The binder covers a largely helical surface of GlpE, a bacterial thiosulfate sulfurtransferase, where hydrophobic side chains lie among polar and charged ones.

Target: MSTFKHLSVDQAQQLLQDDNCQIVDIRDQQSYSLNHIEGATHLHNENVAGFVDAADKNAPLIVYCYHGNSSQGAAQYFANQGFAEVYSMDGGFEQWRQLYPSVSDN

Starting binder, 69 residues: ENKFEFDENMSLEEIYERIEKVAKGKARDFYLSMFKVAVENNGVTSARDLKDFLGPDFFESLKELEEKQ

Predicted starting complex, target first:
Amino acid sequence: MSTFKHLSVDQAQQLLQDDNCQIVDIRDQQSYSLNHIEGATHLHNENVAGFVDAADKNAPLIVYCYHGNSSQGAAQYFANQGFAEVYSMDGGFEQWRQLYPSVSDN
Amino acid sequence: ENKFEFDENMSLEEIYERIEKVAKGKARDFYLSMFKVAVENNGVTSARDLKDFLGPDFFESLKELEEKQ
């Protein structure tokens, strides 16, 4: 049984330069719509199964939330589902938005 | 309206059982993993600490699942 790794915001920014890197946002829909990391899939209870079934489990996966707390358990879940390289981003979106650009659903 | 509210007087065991009841399939395992990491890896020992650690989004999405049932 594999486990997730911690990732800083700076490390996440660098890893995301790889087109193969996947990223999911587990915050609520309103927060995601207002502002999120470019390329992030909004993940929620109704699409988690579909995401797991469709995703490339050999590609890196970054999981983030508001502050980096709940994303740890979410990342562990993905590791348990066979994702080979899963990260929880420390500091979450609140730290990311202080340092790097983000997008909204426009 | 009768929204499900997270009850700070619940035991961690009761919260675990509630998650098992309201969530199904991979979503259930997803929420249980967040619960387990909070309790086992991050020192969460009470319902109040769990709410503080996981934040309101976790419980709001569980509440939404229950309301659909």
């Amino acid at each position: 049984m594999s486990t997730f790794k911690h990732l800083s915001v700076d490390q996440a920014q660098q890893l995301l330069q790889d087109d193969n890197c996947q990223i999911v946002d587990i915050r609520d829909q309103q927060s995601y719509s207002l502002n999120h990391i470019e390329g992030a899939t909004h993940l929620h209870n109704e699409n988690v199964a579909g995401f797991v079934d469709a995703a490339d489990k050999n590609a890196p996966l970054i999981v983030y939330c508001y502050h980096g707390n709940s994303s740890q358990g979410a990342a562990q879940y993905f590791a348990n589902q066979g994702f080979a390289e899963v990260y929880s981003m420390d500091g979450g979106f609140e730290q990311w938005r202080q340092l790097y650009p983000s997008v909204s659903d426009n | 309206e009768n929204k499900f509210e997270f009850d700070e007087n619940m035991s961690l065991e009761e919260i675990y059982e509630r998650i098992e009841k309201v969530a199904k399939g991979k979503a259930r395992d997803f929420y249980l993993s967040m619960f387990k990491v909070a309790v086992e890896n991050n020192g969460v020992t009470s319902a109040r600490d769990l709410k503080d650690f996981l934040g309101p989004d976790f419980f709001e999405s569980l509440k939404e699942l229950e309301e659909k049932q």

The binder's second helix lies across target Val48, Gly73, Ala74 and Tyr77, while its third meets Asn69 and Ser70 and its fourth reaches Asp28, Asn45 and Glu46. However plausible they seem, all structures and binding effects here are computed, not measured. Every mutation is made in the binder, starting from the best design so far.

Problem. Could you tell me whether F53Y tends to improve or spoil binding?

Solution. It is predicted to do neither, so Phe53 stays. Both residues rest against target Asn69 and hydrogen-bond to it through the backbone, and the added hydroxyl finds no partner.

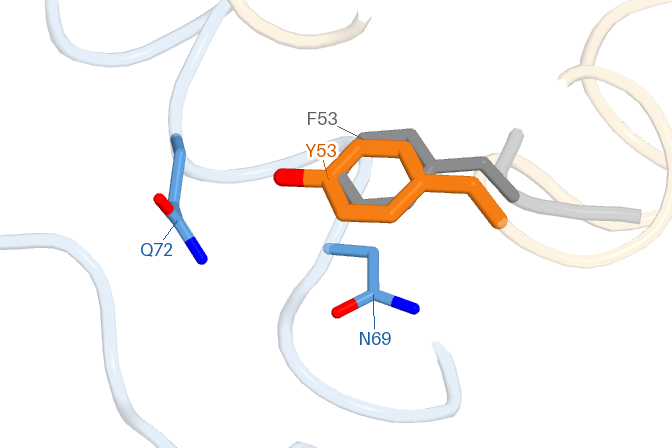
F53Y beside target Asn69 and Gln72, with the old side chain gray, the new one orange and target residues blue. Only one of the repeated predictions is pictured each time, with dashes for its possible hydrogen bonds; the text counts only contacts that most of the models share.

Problem. What happens to affinity when Y16K and N42H are introduced?

Solution. Predicted affinity rises, and both are carried forward. Binder Asn42 only grazes target Gln72, whereas histidine hydrogen-bonds to it. Position 16 has no lasting target contact either way, and binder Lys26 loses its salt bridge to target Asp53. The new bond may explain the gain, but neither mutation is tested alone.

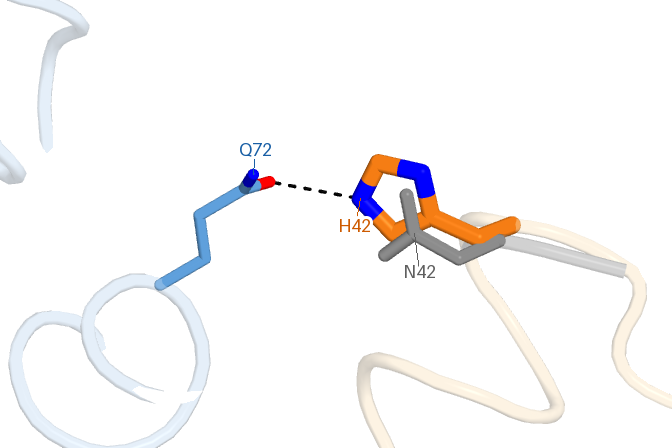
N42H beside target Gln72.

Problem. Describe the change in affinity from D29Q with Y31F.

Solution. Predicted affinity falls, and the pair is dropped. Binder position 29 still touches target Tyr77 and adds a hydrogen bond to Gln81, while position 31 still touches target Asn45. The contacts do not explain the decline.

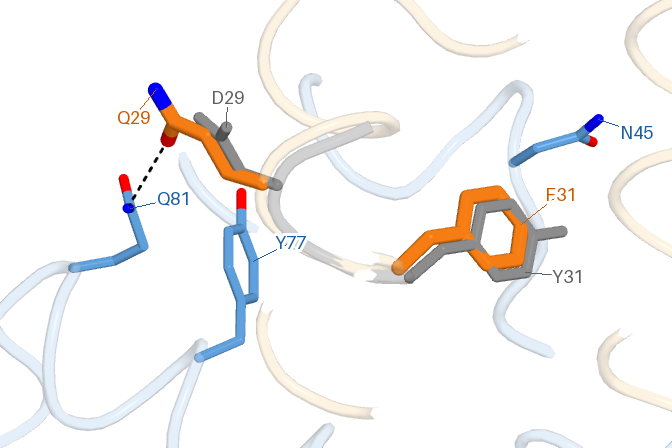
D29Q and Y31F with target Asn45, Tyr77 and Gln81.

Problem. I only have budget for variants that improve binding. Does D29I with F53W qualify?

Solution. No, predicted binding drops sharply. The mutated positions keep their contacts with target Tyr77 and Asn69, respectively, but binder Lys26 leaves target Val52. Either the lost charge or the bulkier ring could be responsible.

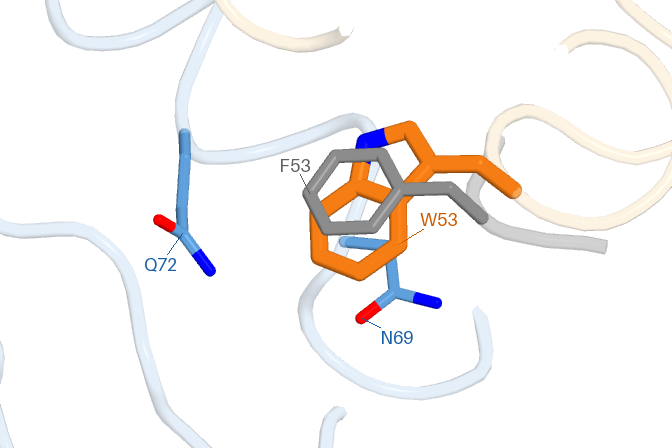
F53W beside target Asn69 and Gln72.

Problem. Does M34T with L54Q tend to help or harm binding?

Solution. It is predicted to harm it badly. Binder Met34 covers target Ser70, Gly73 and Ala74, and binder Leu54 also meets Ser70. With polar replacements, no reliable bound arrangement emerges, perhaps because this patch needs hydrophobic cover.

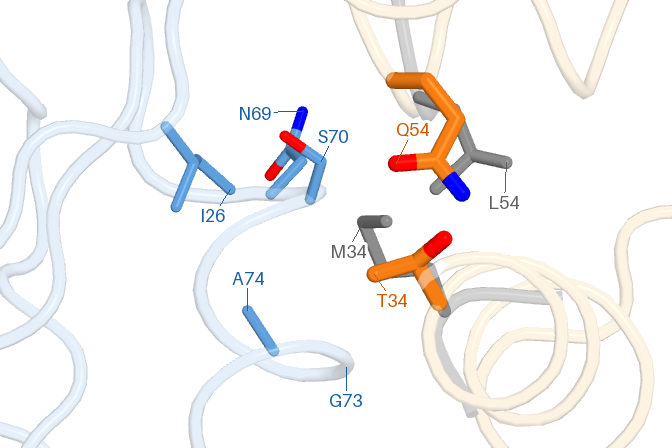
M34T and L54Q with target Ile26, Asn69, Ser70, Gly73 and Ala74.

Problem. How does affinity respond to S33L with M34I?

Solution. Computed affinity falls, so neither is kept. Binder Ile34 retains methionine's partners, but Leu33 trades serine's hydrogen bonding to the backbone of target Gly73 and Tyr77 for packing against Gln76 and Tyr77. Elsewhere, contacts are both gained and lost. A small hydroxyl may suit this close approach between helices better, though the serine's role is not isolated.

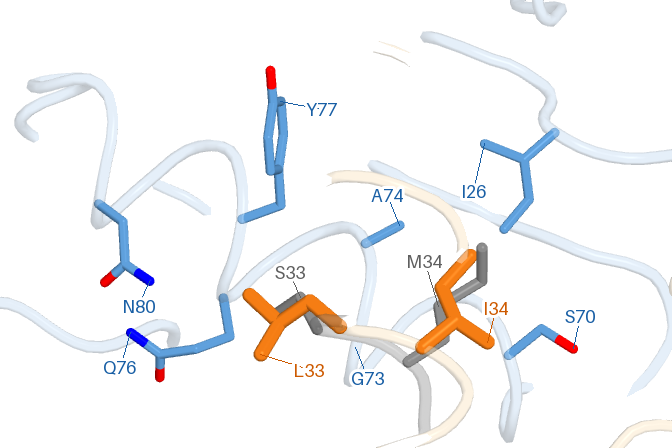
S33L and M34I with target Ser70, Gly73, Ala74, Gln76 and Tyr77.

Problem. Describe the effect of F30Y with S33V.

Solution. Predicted affinity falls steeply, with no dependable placement of the binder. Its Phe30 normally sits among target Leu43, Val48, Ala74 and Tyr77. Tyrosine may bury a hydroxyl in that hydrophobic pocket, while valine cannot make the side-chain hydrogen bonds of binder Ser33. Either could be costly.

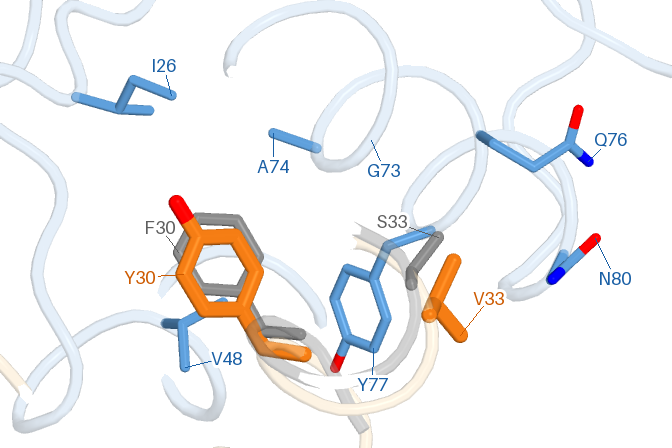
F30Y and S33V with target Ile26, Val48, Gly73, Ala74 and Tyr77.

Problem. If only improvements are worth making, does D57E qualify?

Solution. No, predicted binding is flat. Binder Asp57 hydrogen-bonds to target Tyr66 but lies near the like charge of target Asp28. Glutamate escapes that pairing and merely touches Tyr66, so relief and loss may cancel.

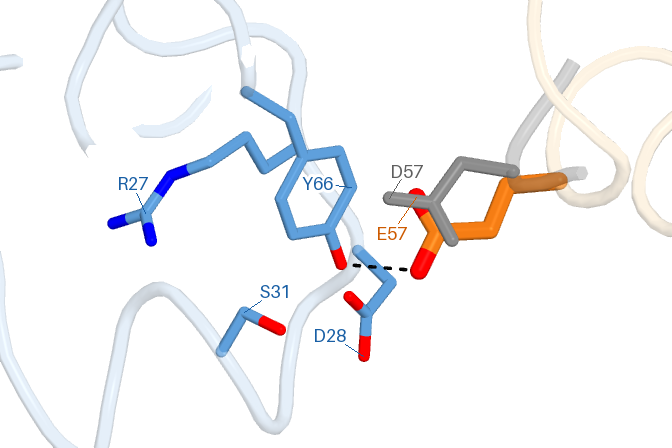
D57E with target Arg27, Asp28, Ser31 and Tyr66.

Problem. Would K26L improve or spoil binding?

Solution. It is expected to spoil it, so Lys26 stays. Lysine lies along target Ala49 and Val52, whereas leucine reaches only Ala49, and binder Ala27 also slips off target Asn45. Lysine's length probably matters, and its charge may suit nearby target Asp53.

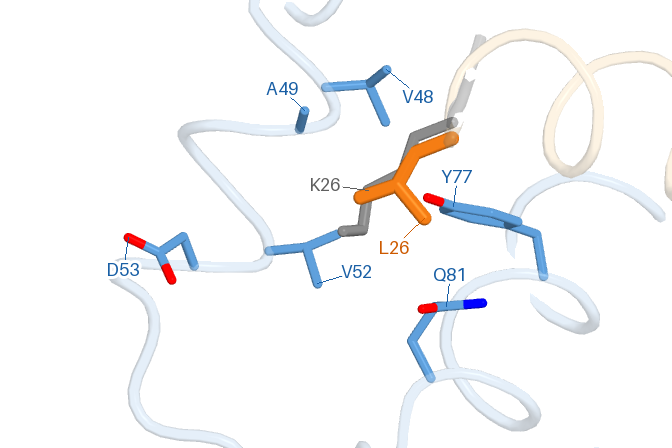
K26L with target Val48, Ala49, Val52 and Asp53.

Problem. What happens to affinity with D29G and F53I?

Solution. Predicted affinity plunges, and the binder has no well-defined position. Glycine removes the side chain that meets target Tyr77 and may loosen the helix, while isoleucine removes the ring beside target Asn69. This variant cannot separate the two effects.

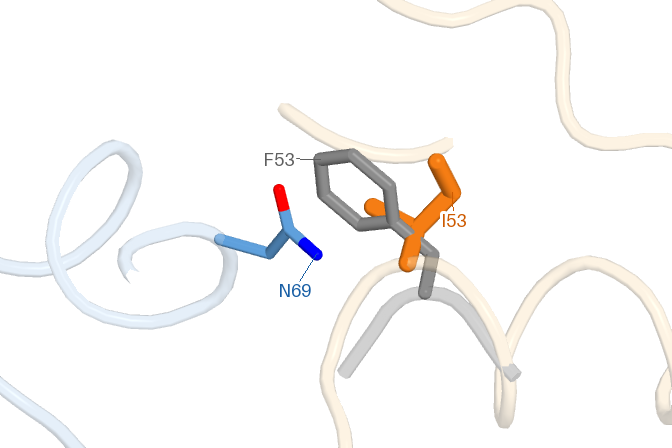
F53I beside target Asn69.

Problem. Describe the change from D52L with D57F.

Solution. Predicted affinity holds steady, and neither is adopted. Binder position 52 stays clear of the target. Binder Phe57 leans on target Asp28, shedding both the charge repulsion and the hydrogen bond to Tyr66, which may be another even trade.

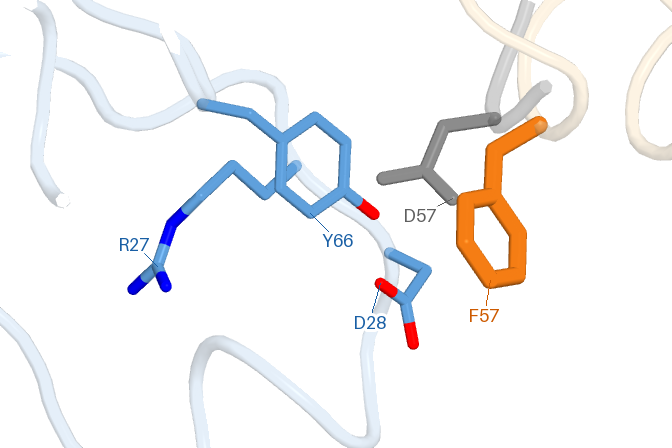
D57F with target Arg27, Asp28 and Tyr66.

Problem. Is F53I with D57L worth a place in the budget?

Solution. No, predicted binding collapses, leaving no trustworthy complex. The ring at target Asn69 and the hydrogen-bonding group at target Tyr66 both go. Since binder position 57 tolerates other replacements, suspicion falls on F53I.

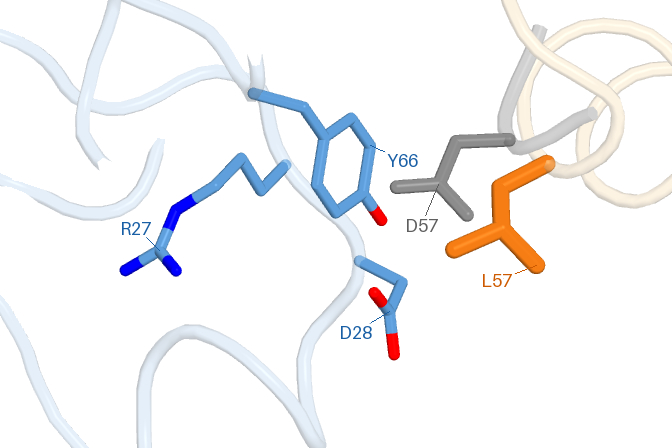
D57L with target Arg27, Asp28 and Tyr66.

Problem. Does F53L tend to improve or spoil binding?

Solution. It is predicted to spoil it severely, again without a settled pose. This single mutation shows that hydrophobicity is not enough at binder position 53. A flat ring, as in phenylalanine or tyrosine, probably fits against target Asn69 or supports the binder's fold in a way leucine cannot.

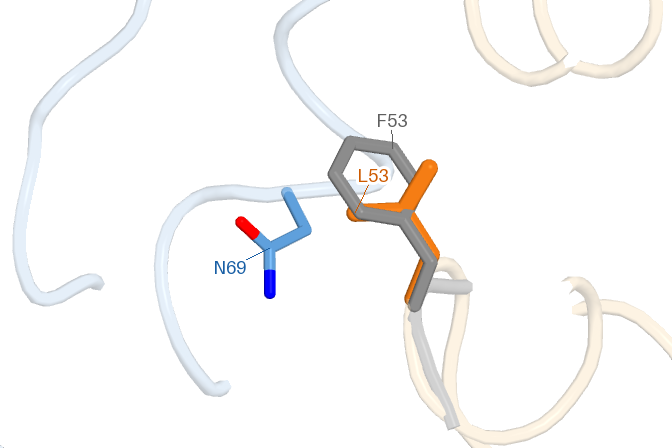
F53L beside target Asn69.

Problem. What happens to affinity when Y31H and N41L are introduced?

Solution. Modelled affinity rises, and both join the best design so far. Binder Asn41 has no stable partner, but leucine reaches target Phe4, a natural hydrophobic match. Binder His31 only brushes target Asn45, which loses binder Ala27 but gains hydrogen bonds from binder Ser61. Binder Asp57 also bonds to the backbone of target Asp28. The credit belongs to the pair.

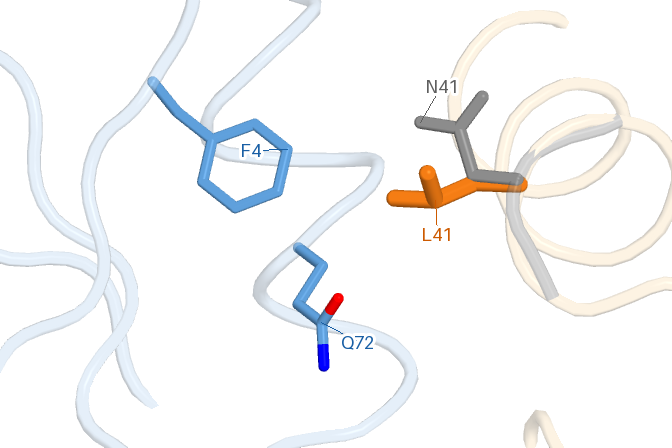
N41L with target Phe4 and Gln72.

Problem. Describe the effect of D29Y.

Solution. Predicted affinity falls sharply, so Asp29 stays. Tyrosine still touches target Tyr77. Binder Met34 leaves target Ser70, while binder Phe30 and Lys68 gain packing against target Phe78 and Glu46. These shifts hardly explain so large a loss, but every uncharged replacement at 29 has appeared in a poorer variant, suggesting a preference for an acid.

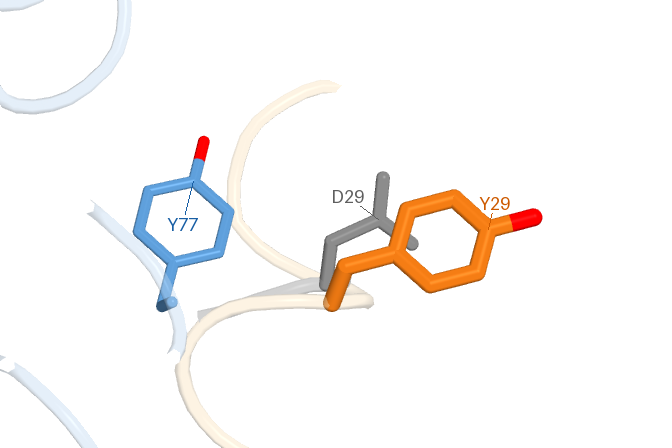
D29Y beside target Tyr77.

Problem. I can fund only stronger binders. Does L65R qualify?

Solution. No, predicted binding goes down. Binder Leu65 rests against target Asn45, whereas arginine finds no steady partner, and binder Lys68 loses its salt bridge to target Glu46. New contacts from binder Ala27 to target Asn45 and from Met34 to target Ala74 apparently do not compensate.

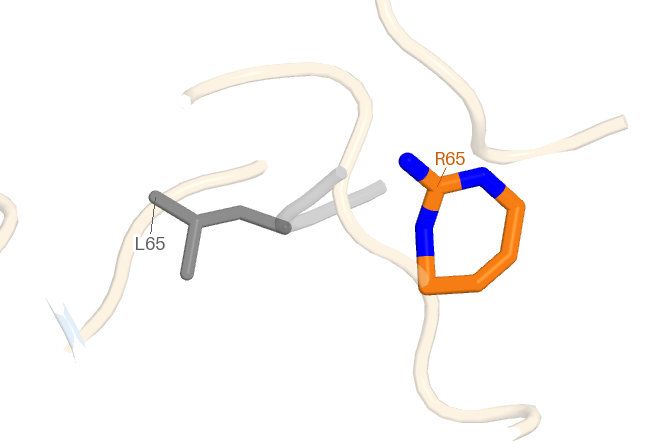
L65R, with the old binder laid onto the new pose and no target residue near enough to draw.

Problem. Will K26R with L54S help or hurt binding?

Solution. It is predicted to hurt it greatly. Binder Arg26 keeps lysine's packing and adds a salt bridge to target Asp53 and a hydrogen bond to the Ala49 backbone. Binder Ser54 replaces leucine's packing against target Ser70 with a backbone hydrogen bond, and binder Asp57 loses its bond to target Tyr66. As with L54Q, losing leucine may be the cost, though neither variant isolates it.

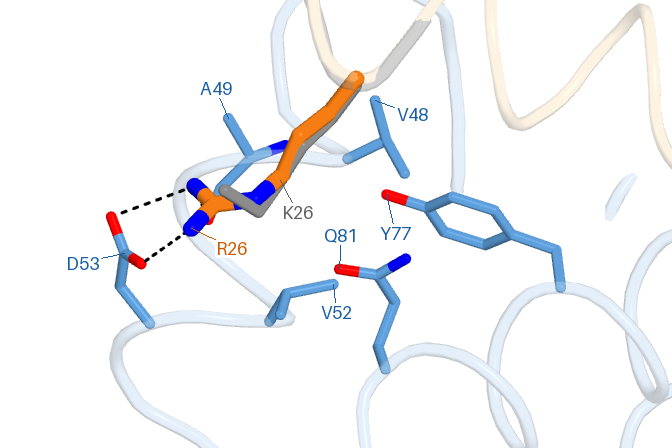
K26R with target Ala49, Val52 and Asp53.

Problem. How does affinity respond to A27L?

Solution. Predicted affinity rises, and Leu27 is kept. Alanine scarcely reaches target Asn45 and Val48, while leucine settles against both, and binder Met34 gains contact with target Ala74. The larger hydrophobic side chain probably fills spare room at the edge of the pocket.

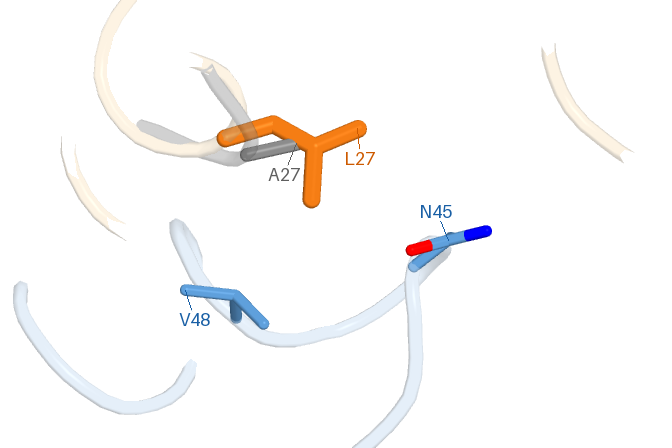
A27L with target Asn45 and Val48.

Problem. Describe the change from K3H with D29E.

Solution. Predicted affinity holds steady, so neither is retained. Binder position 3 lies in a loop with no lasting target contact. Binder Glu29 keeps the negative charge and the contact with target Tyr77, consistent with a preference for an acid. Its extra hydrogen bond to target Gln81 brings no evident gain.

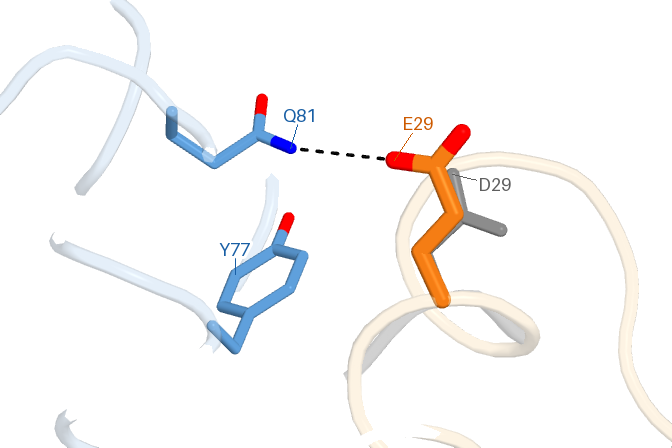
D29E with target Tyr77 and Gln81.

The best design overall carries Y16K, A27L, Y31H, N41L and N42H, and is predicted to bind far better than the starting design.

Final binder: ENKFEFDENMSLEEIKERIEKVAKGKLRDFHLSMFKVAVELHGVTSARDLKDFLGPDFFESLKELEEKQ

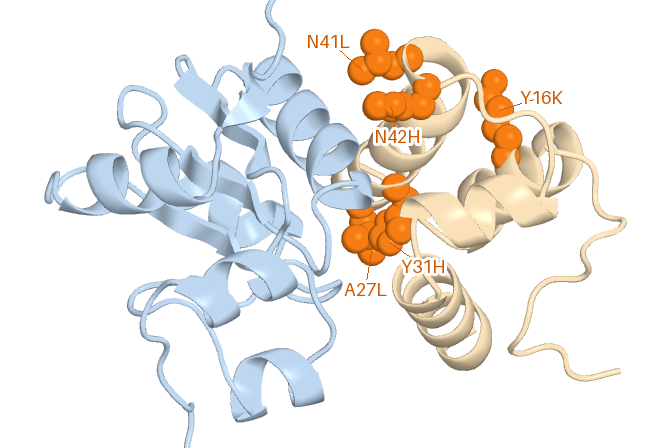
The final complex, with the target pale blue, the binder pale orange and side chains that differ from the start as orange spheres.

Against this target, the predictions favor a hydrophobic center: binder Phe30 in the pocket around target Leu43, Val48, Ala74 and Tyr77, with binder Met34 and Leu54 covering target Ser70. Binder Ser33 supplies a small hydrogen-bonding side chain beside target Gly73, and position 53 needs phenylalanine or tyrosine at target Asn69.

At the edges, they favor binder Leu27 against target Asn45 and Val48, Leu65 against Asn45, a long Lys26 across Ala49 and Val52, and an acid at 29 beside Tyr77. Binder Leu41 at target Phe4 and His42 at target Gln72 look useful, though each arrives with a second mutation. Binder position 57 is more forgiving.

The predictions argue against aliphatic residues at 53, uncharged ones at 29, leucine at 26 and arginine at 65. With less certainty, they also discourage polar replacements at 30, 34 and 54, and hydrophobic ones at 33.